# A nanobody against a bacterial globin

The target is a bacterial globin, a member of the heme-binding protein family. The site considered here consists mostly of helices, with some adjoining loop residues.

Target sequence: MVDLTEEQVYARVGEEGFARLVRAFYAQVPGDDILGPMYPPADLDGAEIRLRDFLVGRFGGPPRYVEQRGHPRLRMRHMPFAIDQRARDRWMVLMENALDEARLPHDVTALMREFLDGVATFMINRT

Starting nanobody: EVQLVESGGGVVQPGRSLRLSCAASGFTISYRDLHWVRQAPGKGLEWIGNINLFGDTNYNPSLKSLVTISRDDSTNTLYLQMNSLRAEDTAIYYCARLLHFSPDPTVLRPDLYYWGKGTLVTVSS

A model of the two together, with the target as the first chain:
Amino acid sequence: MVDLTEEQVYARVGEEGFARLVRAFYAQVPGDDILGPMYPPADLDGAEIRLRDFLVGRFGGPPRYVEQRGHPRLRMRHMPFAIDQRARDRWMVLMENALDEARLPHDVTALMREFLDGVATFMINRT
Amino acid sequence: EVQLVESGGGVVQPGRSLRLSCAASGFTISYRDLHWVRQAPGKGLEWIGNINLFGDTNYNPSLKSLVTISRDDSTNTLYLQMNSLRAEDTAIYYCARLLHFSPDPTVLRPDLYYWGKGTLVTVSS
Repeated sequence: MVDLTEEQVYARVGEEGFARLVRAFYAQVPGDDILGPMYPPADLDGAEIRLRDFLVGRFGGPPRYVEQRGHPRLRMRHMPFAIDQRARDRWMVLMENALDEARLPHDVTALMREFLDGVATFMINRT
Repeated sequence: EVQLVESGGGVVQPGRSLRLSCAASGFTISYRDLHWVRQAPGKGLEWIGNINLFGDTNYNPSLKSLVTISRDDSTNTLYLQMNSLRAEDTAIYYCARLLHFSPDPTVLRPDLYYWGKGTLVTVSS
């Protein structure tokens, strides 16, 4: 239990757990003054599905993202705008809210937070 | 079960090139940061480079001109291309994956990785 691996997360929380997390995140985006303008309204449902499928495959579930979209190069499928420190920090604020709302087990939440924080940091570094 | 199996090692003459393979099972390599590390006889571990989940490669500056890391998602296989091999490149070569995501893996902590068993490369005149 205390030694949860990333590959075990999908078995613990299932499709519904990832769906709750990602839905809770994207529900906040239209009303956010920093992130809202960055997302095309017509693509929000698609963005939700893509992030959900990526996380499912990342954490031990079916690799639907890779099978449907090939290499998960987030930069190559990146947003049409540069990510700065303000956008990165707000992204994590909304993701922290979504993690709380999704009510996942505490060990899962901690593991996912670390991963998502690292992804957000990478996006602003653009190396 | 996460497994990493290196292959392609052997005895090679100086100046030649060699490509090592790392077959991964139990996970999809394009979702992970993957690393090549080597250990020369009597020496500590030396990080060669990585390919991150975004497809970007980073290299040990002392080796950057001599090596190339790539992967084949369709075969779930990581590669290390080495050129202009020298006697000092004799080492056991490992592929490794972090247990958890880390944006800065410049400090090797062996207990934080899944490791392969290694493949021996001997550069002999």

All structures and effects on binding are computed rather than measured, each outcome reflecting how a structure prediction model judges the interface. Each mutant is made from, and compared with, the working design, meaning the best so far. Numbering is sequential along each chain and follows no antibody scheme.

## The three CDR loops

The first mutant changes phenylalanine 27 to lysine in CDR1 and gives a predicted loss. An aromatic ring becomes a flexible, charged chain, but neither this mutant nor the starting nanobody is placed reliably on the globin, so contacts cannot explain the result.

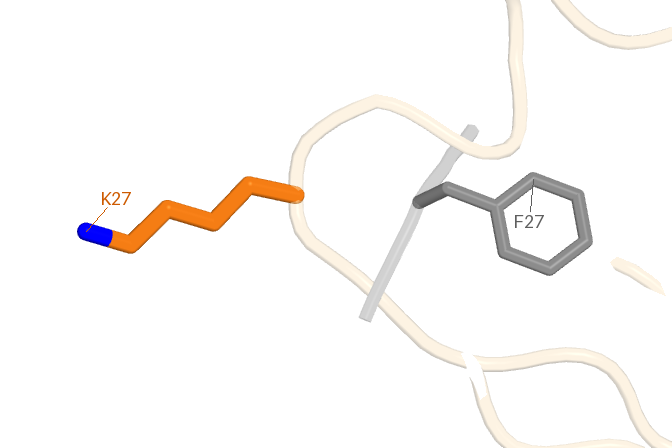
Phenylalanine 27 to lysine, with the old side chain gray and the new one orange; target residues, blue in other views, are too distant to appear. Here and below, any dashes link polar atoms that lie close in one sampled model; only those that persist from model to model count as bonds in the text.

Changing phenylalanine 27 to tyrosine is also predicted to diminish binding. This keeps the ring and adds only a hydroxyl, but the placement remains too uncertain to interpret. Phe27 stays.

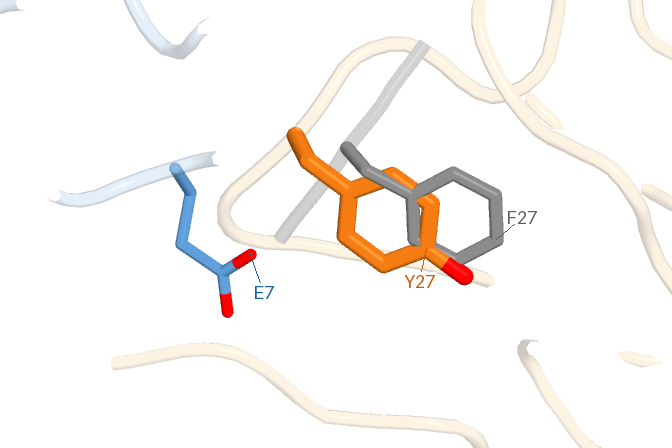
Phenylalanine 27 to tyrosine, with target Glu7.

With serine 30 to lysine in CDR1 and phenylalanine 54 to tyrosine in CDR2, the modelled interaction gets weaker. There is no dependable complex to inspect, and neither mutation is kept.

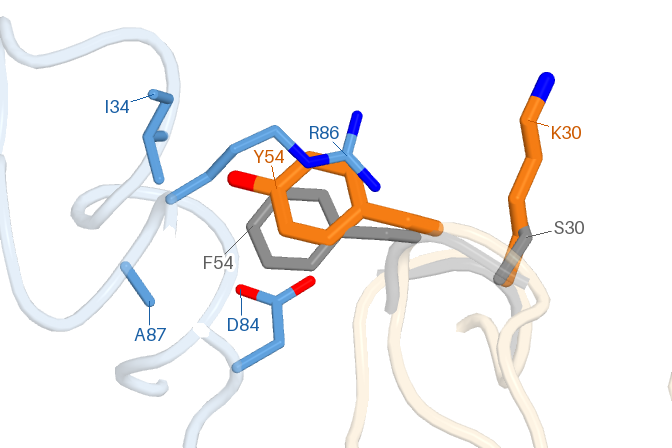
Serine 30 to lysine and phenylalanine 54 to tyrosine, with target Ile34, Asp84, Arg86 and Ala87.

Aspartate 56 to glycine in CDR2, paired with arginine 97 to asparagine in CDR3, is predicted to be damaging. Two charges disappear, but their roles cannot be read from an unsettled binding geometry.

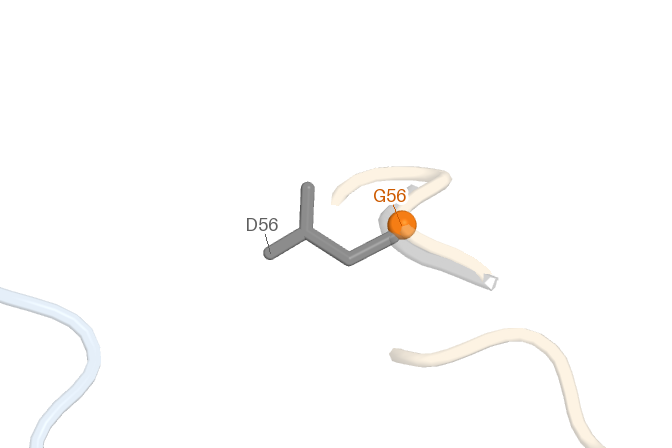
Aspartate 56 to glycine, with no target residue near enough to draw.

Combining arginine 97 to asparagine with phenylalanine 101 to methionine in CDR3 brings another predicted loss, again without a reliable placement. Both mutants lacking Arg97 carry a second mutation, so its contribution is unresolved. The starting nanobody remains the working design.

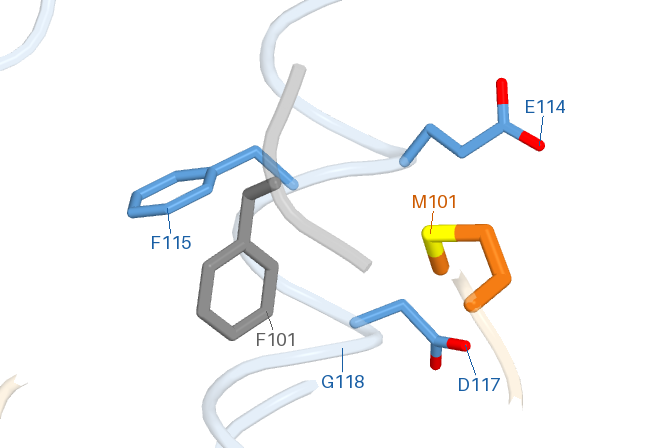
Phenylalanine 101 to methionine, with target Glu114, Phe115, Asp117 and Gly118.

Histidine 100 to arginine, in CDR3, is predicted to boost binding. The nanobody now takes a well-defined position, with its Arg100 lying against target Leu111 and Glu114 and forming a salt bridge to the latter. Arginine plausibly suits this spot because its long stem can meet the leucine while its charged tip reaches an acid. This mutant becomes the working design.

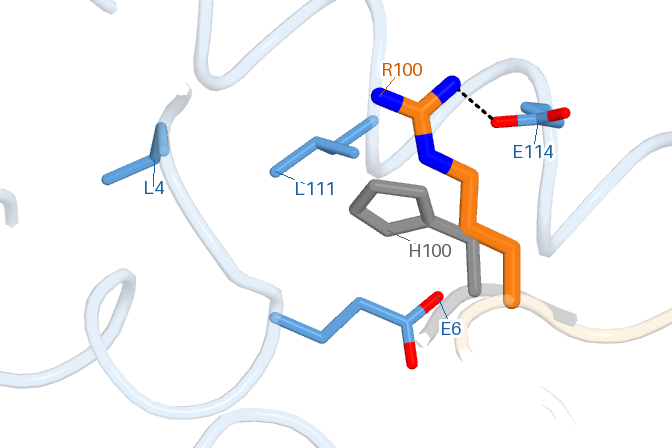
Histidine 100 to arginine, with target Leu4, Glu6, Leu111 and Glu114.

## CDR1 and CDR3 against the helices

Threonine 28 to isoleucine in CDR1, together with proline 103 to arginine in CDR3, gives a predicted loss. Ile28 rests on target Pro63, which threonine only grazes. Arg103 trades proline's contact with target Gly118 for a salt bridge to Asp117, but also approaches the target's like-charged Arg88.

Other contacts shift too: binder Phe101 gains a backbone hydrogen bond to target Glu6 but leaves Val119, and binder Tyr31 leaves target Pro63. The costs may outweigh the additions, though neither mutation can be blamed alone. The pair is dropped.

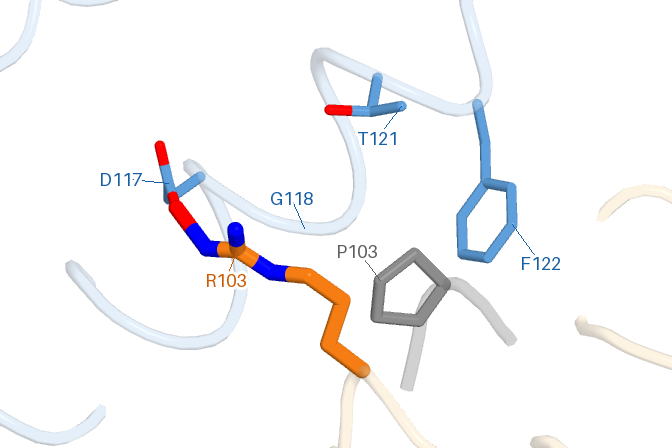
Proline 103 to arginine, with target Asp117, Gly118, Thr121 and Phe122.

Serine 30 to phenylalanine is predicted to be severely damaging. The binder's small serine sits against target Val66, and with phenylalanine the complex is no longer reliably defined. The ring may be hard to accommodate in this version of the nanobody, so the working design keeps serine.

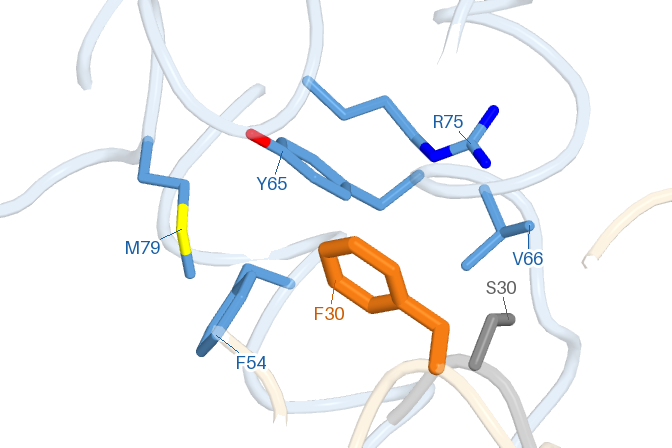
Serine 30 to phenylalanine, with target Phe54, Tyr65, Val66, Arg75 and Met79.

When arginine 32 to phenylalanine in CDR1 accompanies proline 103 to arginine, the modelled interaction gets stronger. Binder Arg32 forms salt bridges with target Glu6 and Glu7 and a hydrogen bond to the backbone of Arg58, but sits close to that arginine's positive charge. Phe32 simply lies against Arg58, which may relieve repulsion.

Binder Arg103 again pairs with target Asp117 near Arg88, this time preserving contact with Gly118. The binder's Leu53 and Phe54 reach target Val119, and its Phe101 gains the backbone hydrogen bond to Glu6, although Arg100 loses its salt bridge. Both mutations are carried forward.

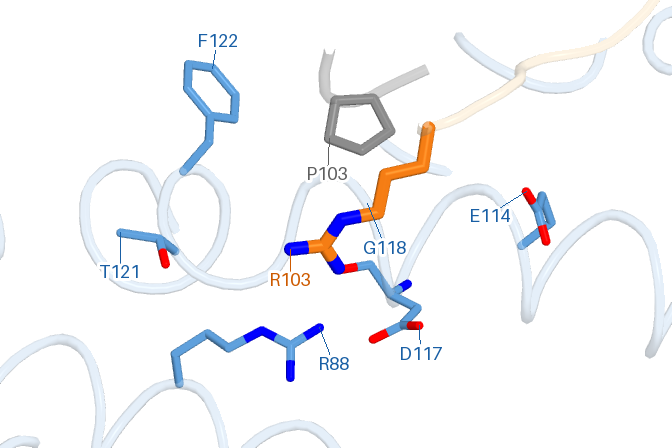
Proline 103 to arginine, with target Arg88, Glu114, Asp117 and Gly118 among the residues drawn.

## Around the target's N-terminal segment

Phenylalanine 27 to glutamine, with leucine 99 to histidine in CDR3, is predicted to diminish binding. Gln27 gives up a faint contact with target Glu7, and neighboring binder Thr28 leaves target Pro63. Whereas Leu99 only brushes target Glu6, His99 makes a backbone-to-backbone hydrogen bond with it and touches Thr5. These additions may fail to offset a loosened CDR1, and the working design stands.

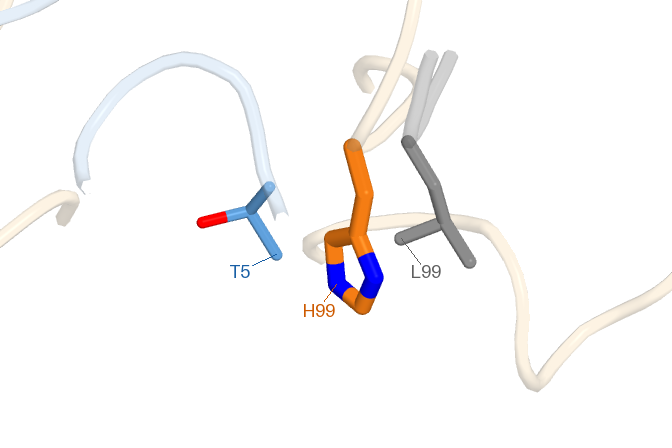
Leucine 99 to histidine, with target Thr5.

Phenylalanine 32 to glutamine plus arginine 97 to leucine produces a large predicted loss. The mutant removes both the ring against target Arg58 and the charge that pairs with target Glu7, and its placement becomes uncertain. Either removal could be responsible, and both mutations are discarded.

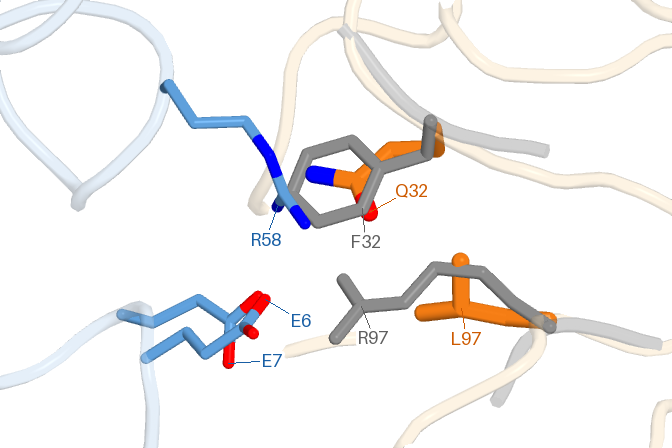
Phenylalanine 32 to glutamine and arginine 97 to leucine, with target Glu6, Glu7 and Arg58.

Leucine 99 to lysine is predicted to be tolerated, leaving binding about the same. Both side chains merely skim target Glu6, suggesting that a nearby opposite charge adds little unless it forms a close pair. The working design retains Leu99.

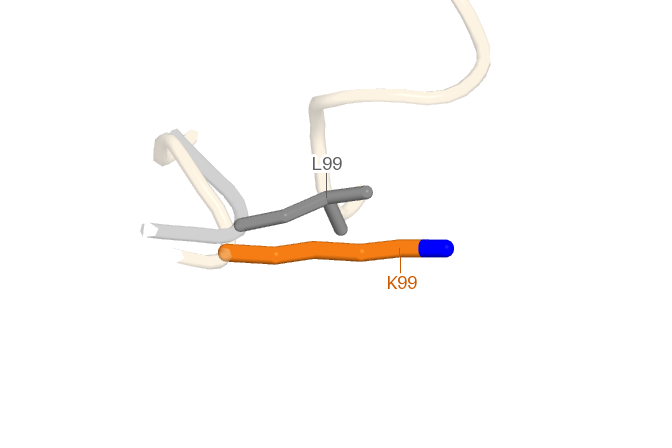
Leucine 99 to lysine, with no target residue near enough to draw.

## The hydrophobic surface and its rim

Threonine 28 to isoleucine and serine 30 to phenylalanine, made together, are predicted to be advantageous. Ile28 maintains threonine's contact with target Pro63. Where Ser30 meets only target Val66, Phe30 spreads across target Phe54, Tyr65, Val66 and Arg69, a largely nonpolar patch suited to a ring.

Both mutations enter the working design, although each appears earlier in a predicted loss. Phe30 now has Ile28, Phe32 and Arg103 with it, so its value seems to depend on the surrounding binder sequence.

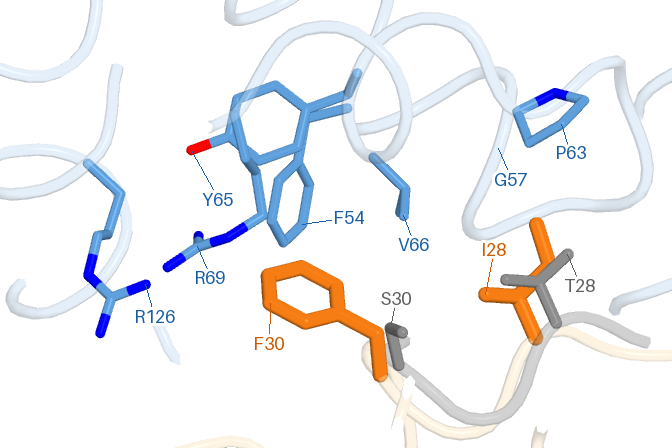
Threonine 28 to isoleucine and serine 30 to phenylalanine, with target residues including Phe54, Pro63, Tyr65, Val66 and Arg69.

Reverting arginine 103 to proline makes the modelled interaction weaker. Proline touches target Gly118, Thr121 and Phe122 but cannot form the salt bridge to Asp117, and binder Phe101 loses its backbone hydrogen bond to target Glu6. A new salt bridge between binder Asp56 and target Arg126 apparently does not compensate. This single mutation isolates a predicted benefit of Arg103 in this background, and the arginine stays.

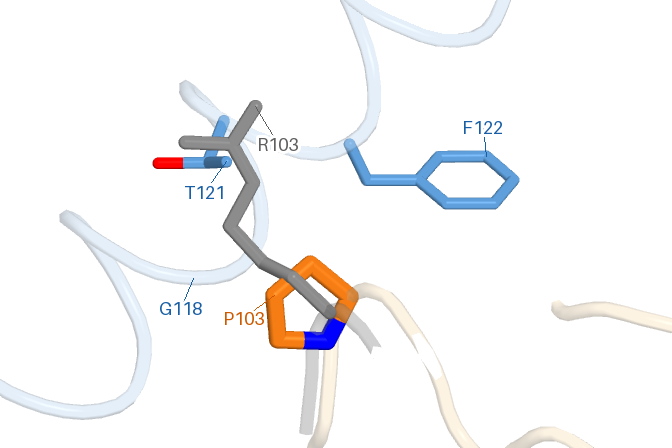
Arginine 103 to proline, with target Gly118, Thr121 and Phe122.

Leucine 53 to methionine in CDR2, with valine 107 to glycine in CDR3, yields a predicted gain. Leu53 contacts target Phe115 and Val119, and the longer, more flexible methionine also reaches target Phe54 and Phe122. Meanwhile, binder Tyr31 loses a backbone hydrogen bond to target Arg58, and binder Phe54 leaves Val119.

Fuller hydrophobic packing is a likely explanation. Neither residue at binder position 107 touches the target consistently, but glycine could alter the loop's flexibility, so the credit belongs to the pair. Both are kept.

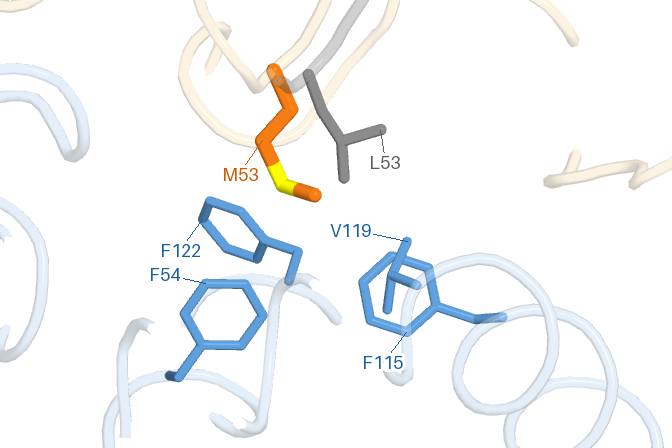
Leucine 53 to methionine, with target Phe54, Phe115, Val119 and Phe122.

Reverting phenylalanine 30 to serine and glycine 107 to valine is predicted to diminish binding sharply. Ser30 hydrogen-bonds to target His71 in place of the ring's packing against Tyr65 and Val66, while Val107 still has no lasting contact. Binder Ile28 also leaves target Gly57, Met53 leaves target Val119, and Tyr31 loses its hydrogen bond to the backbone of target Phe54. This suggests that the ring helps seat CDR1, though an effect of Val107 cannot be excluded. Neither reversion is kept.

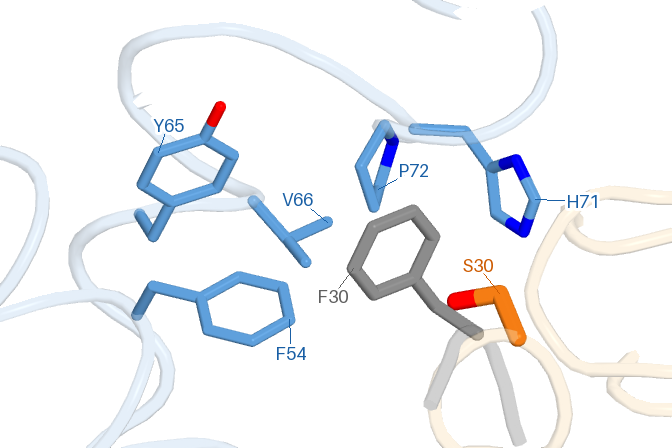
Phenylalanine 30 to serine, with target Phe54, Tyr65, Val66, His71 and Pro72.

With phenylalanine 30 to valine and phenylalanine 101 to isoleucine, the modelled interaction gets much weaker. In the working design, Phe30 covers target Tyr65 and Val66, and Phe101 lies along target Glu114, Phe115, Gly118 and Val119. The mutant has no dependable placement. Its smaller, branched side chains are still hydrophobic but may lack the rings' reach and flat shape, at one position or both.

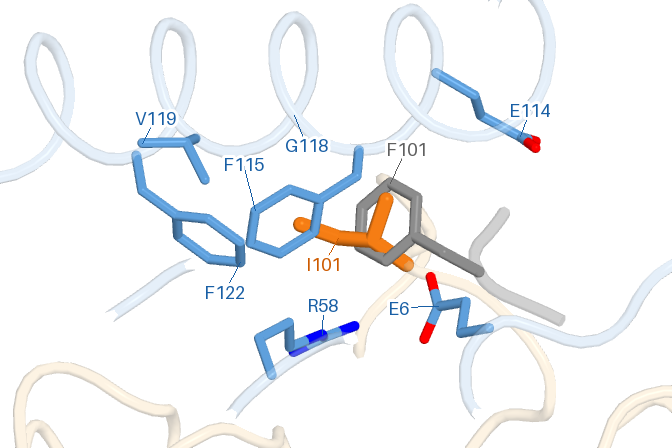
Phenylalanine 101 to isoleucine, with target residues including Glu114, Phe115, Gly118 and Val119.

## The interface as a whole

The best design overall is the mutant that introduces Met53 and Gly107, which also carries Ile28, Phe30, Phe32, Arg100 and Arg103. It shows a large predicted gain over the starting nanobody, with a confidently modelled interface.

Final sequence: EVQLVESGGGVVQPGRSLRLSCAASGFIIFYFDLHWVRQAPGKGLEWIGNINMFGDTNYNPSLKSLVTISRDDSTNTLYLQMNSLRAEDTAIYYCARLLRFSRDPTGLRPDLYYWGKGTLVTVSS

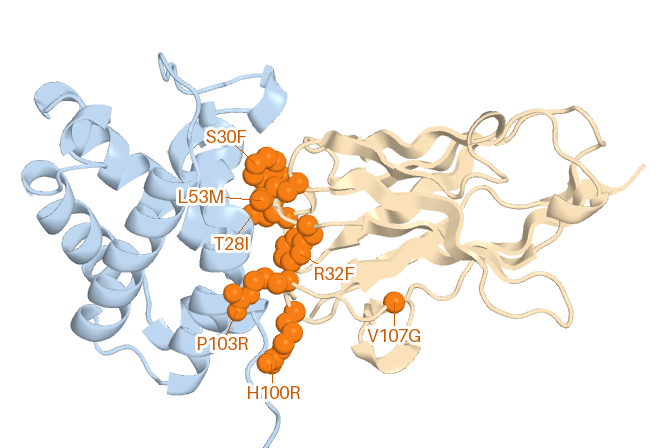
The whole final complex, with the target pale blue, the binder pale orange and side chains that differ from the start as orange spheres.

The predictions favor a hydrophobic center with positive charges along its acidic edge. In CDR1, that means Ile28 against target Gly57 and Pro63, followed by an aromatic run: Phe30 on target Tyr65 and Val66, Tyr31 hydrogen-bonded to the backbone of target Phe54, and Phe32 on target Arg58. A flexible nonpolar side chain at binder position 53 and rings at 54 and 101 cover the helix bearing target Phe115, Val119 and Phe122.

In CDR3, the favored design uses three arginines. Arg97 pairs with target Glu7, Arg100 rests on target Leu111 and hydrogen-bonds to the backbone of Leu4, and Arg103 bridges target Glu114 and Asp117. Another positive charge at binder position 99 brings no predicted benefit.

The predictions argue against replacing binder Phe27 or returning to proline at 103. On the evidence of paired mutations, they also disfavor removing Arg97 or giving up the rings at 30, 32 and 101. The ring at 30 is favored only alongside other changes, so it is best carried together with Ile28, Phe32 and Arg103.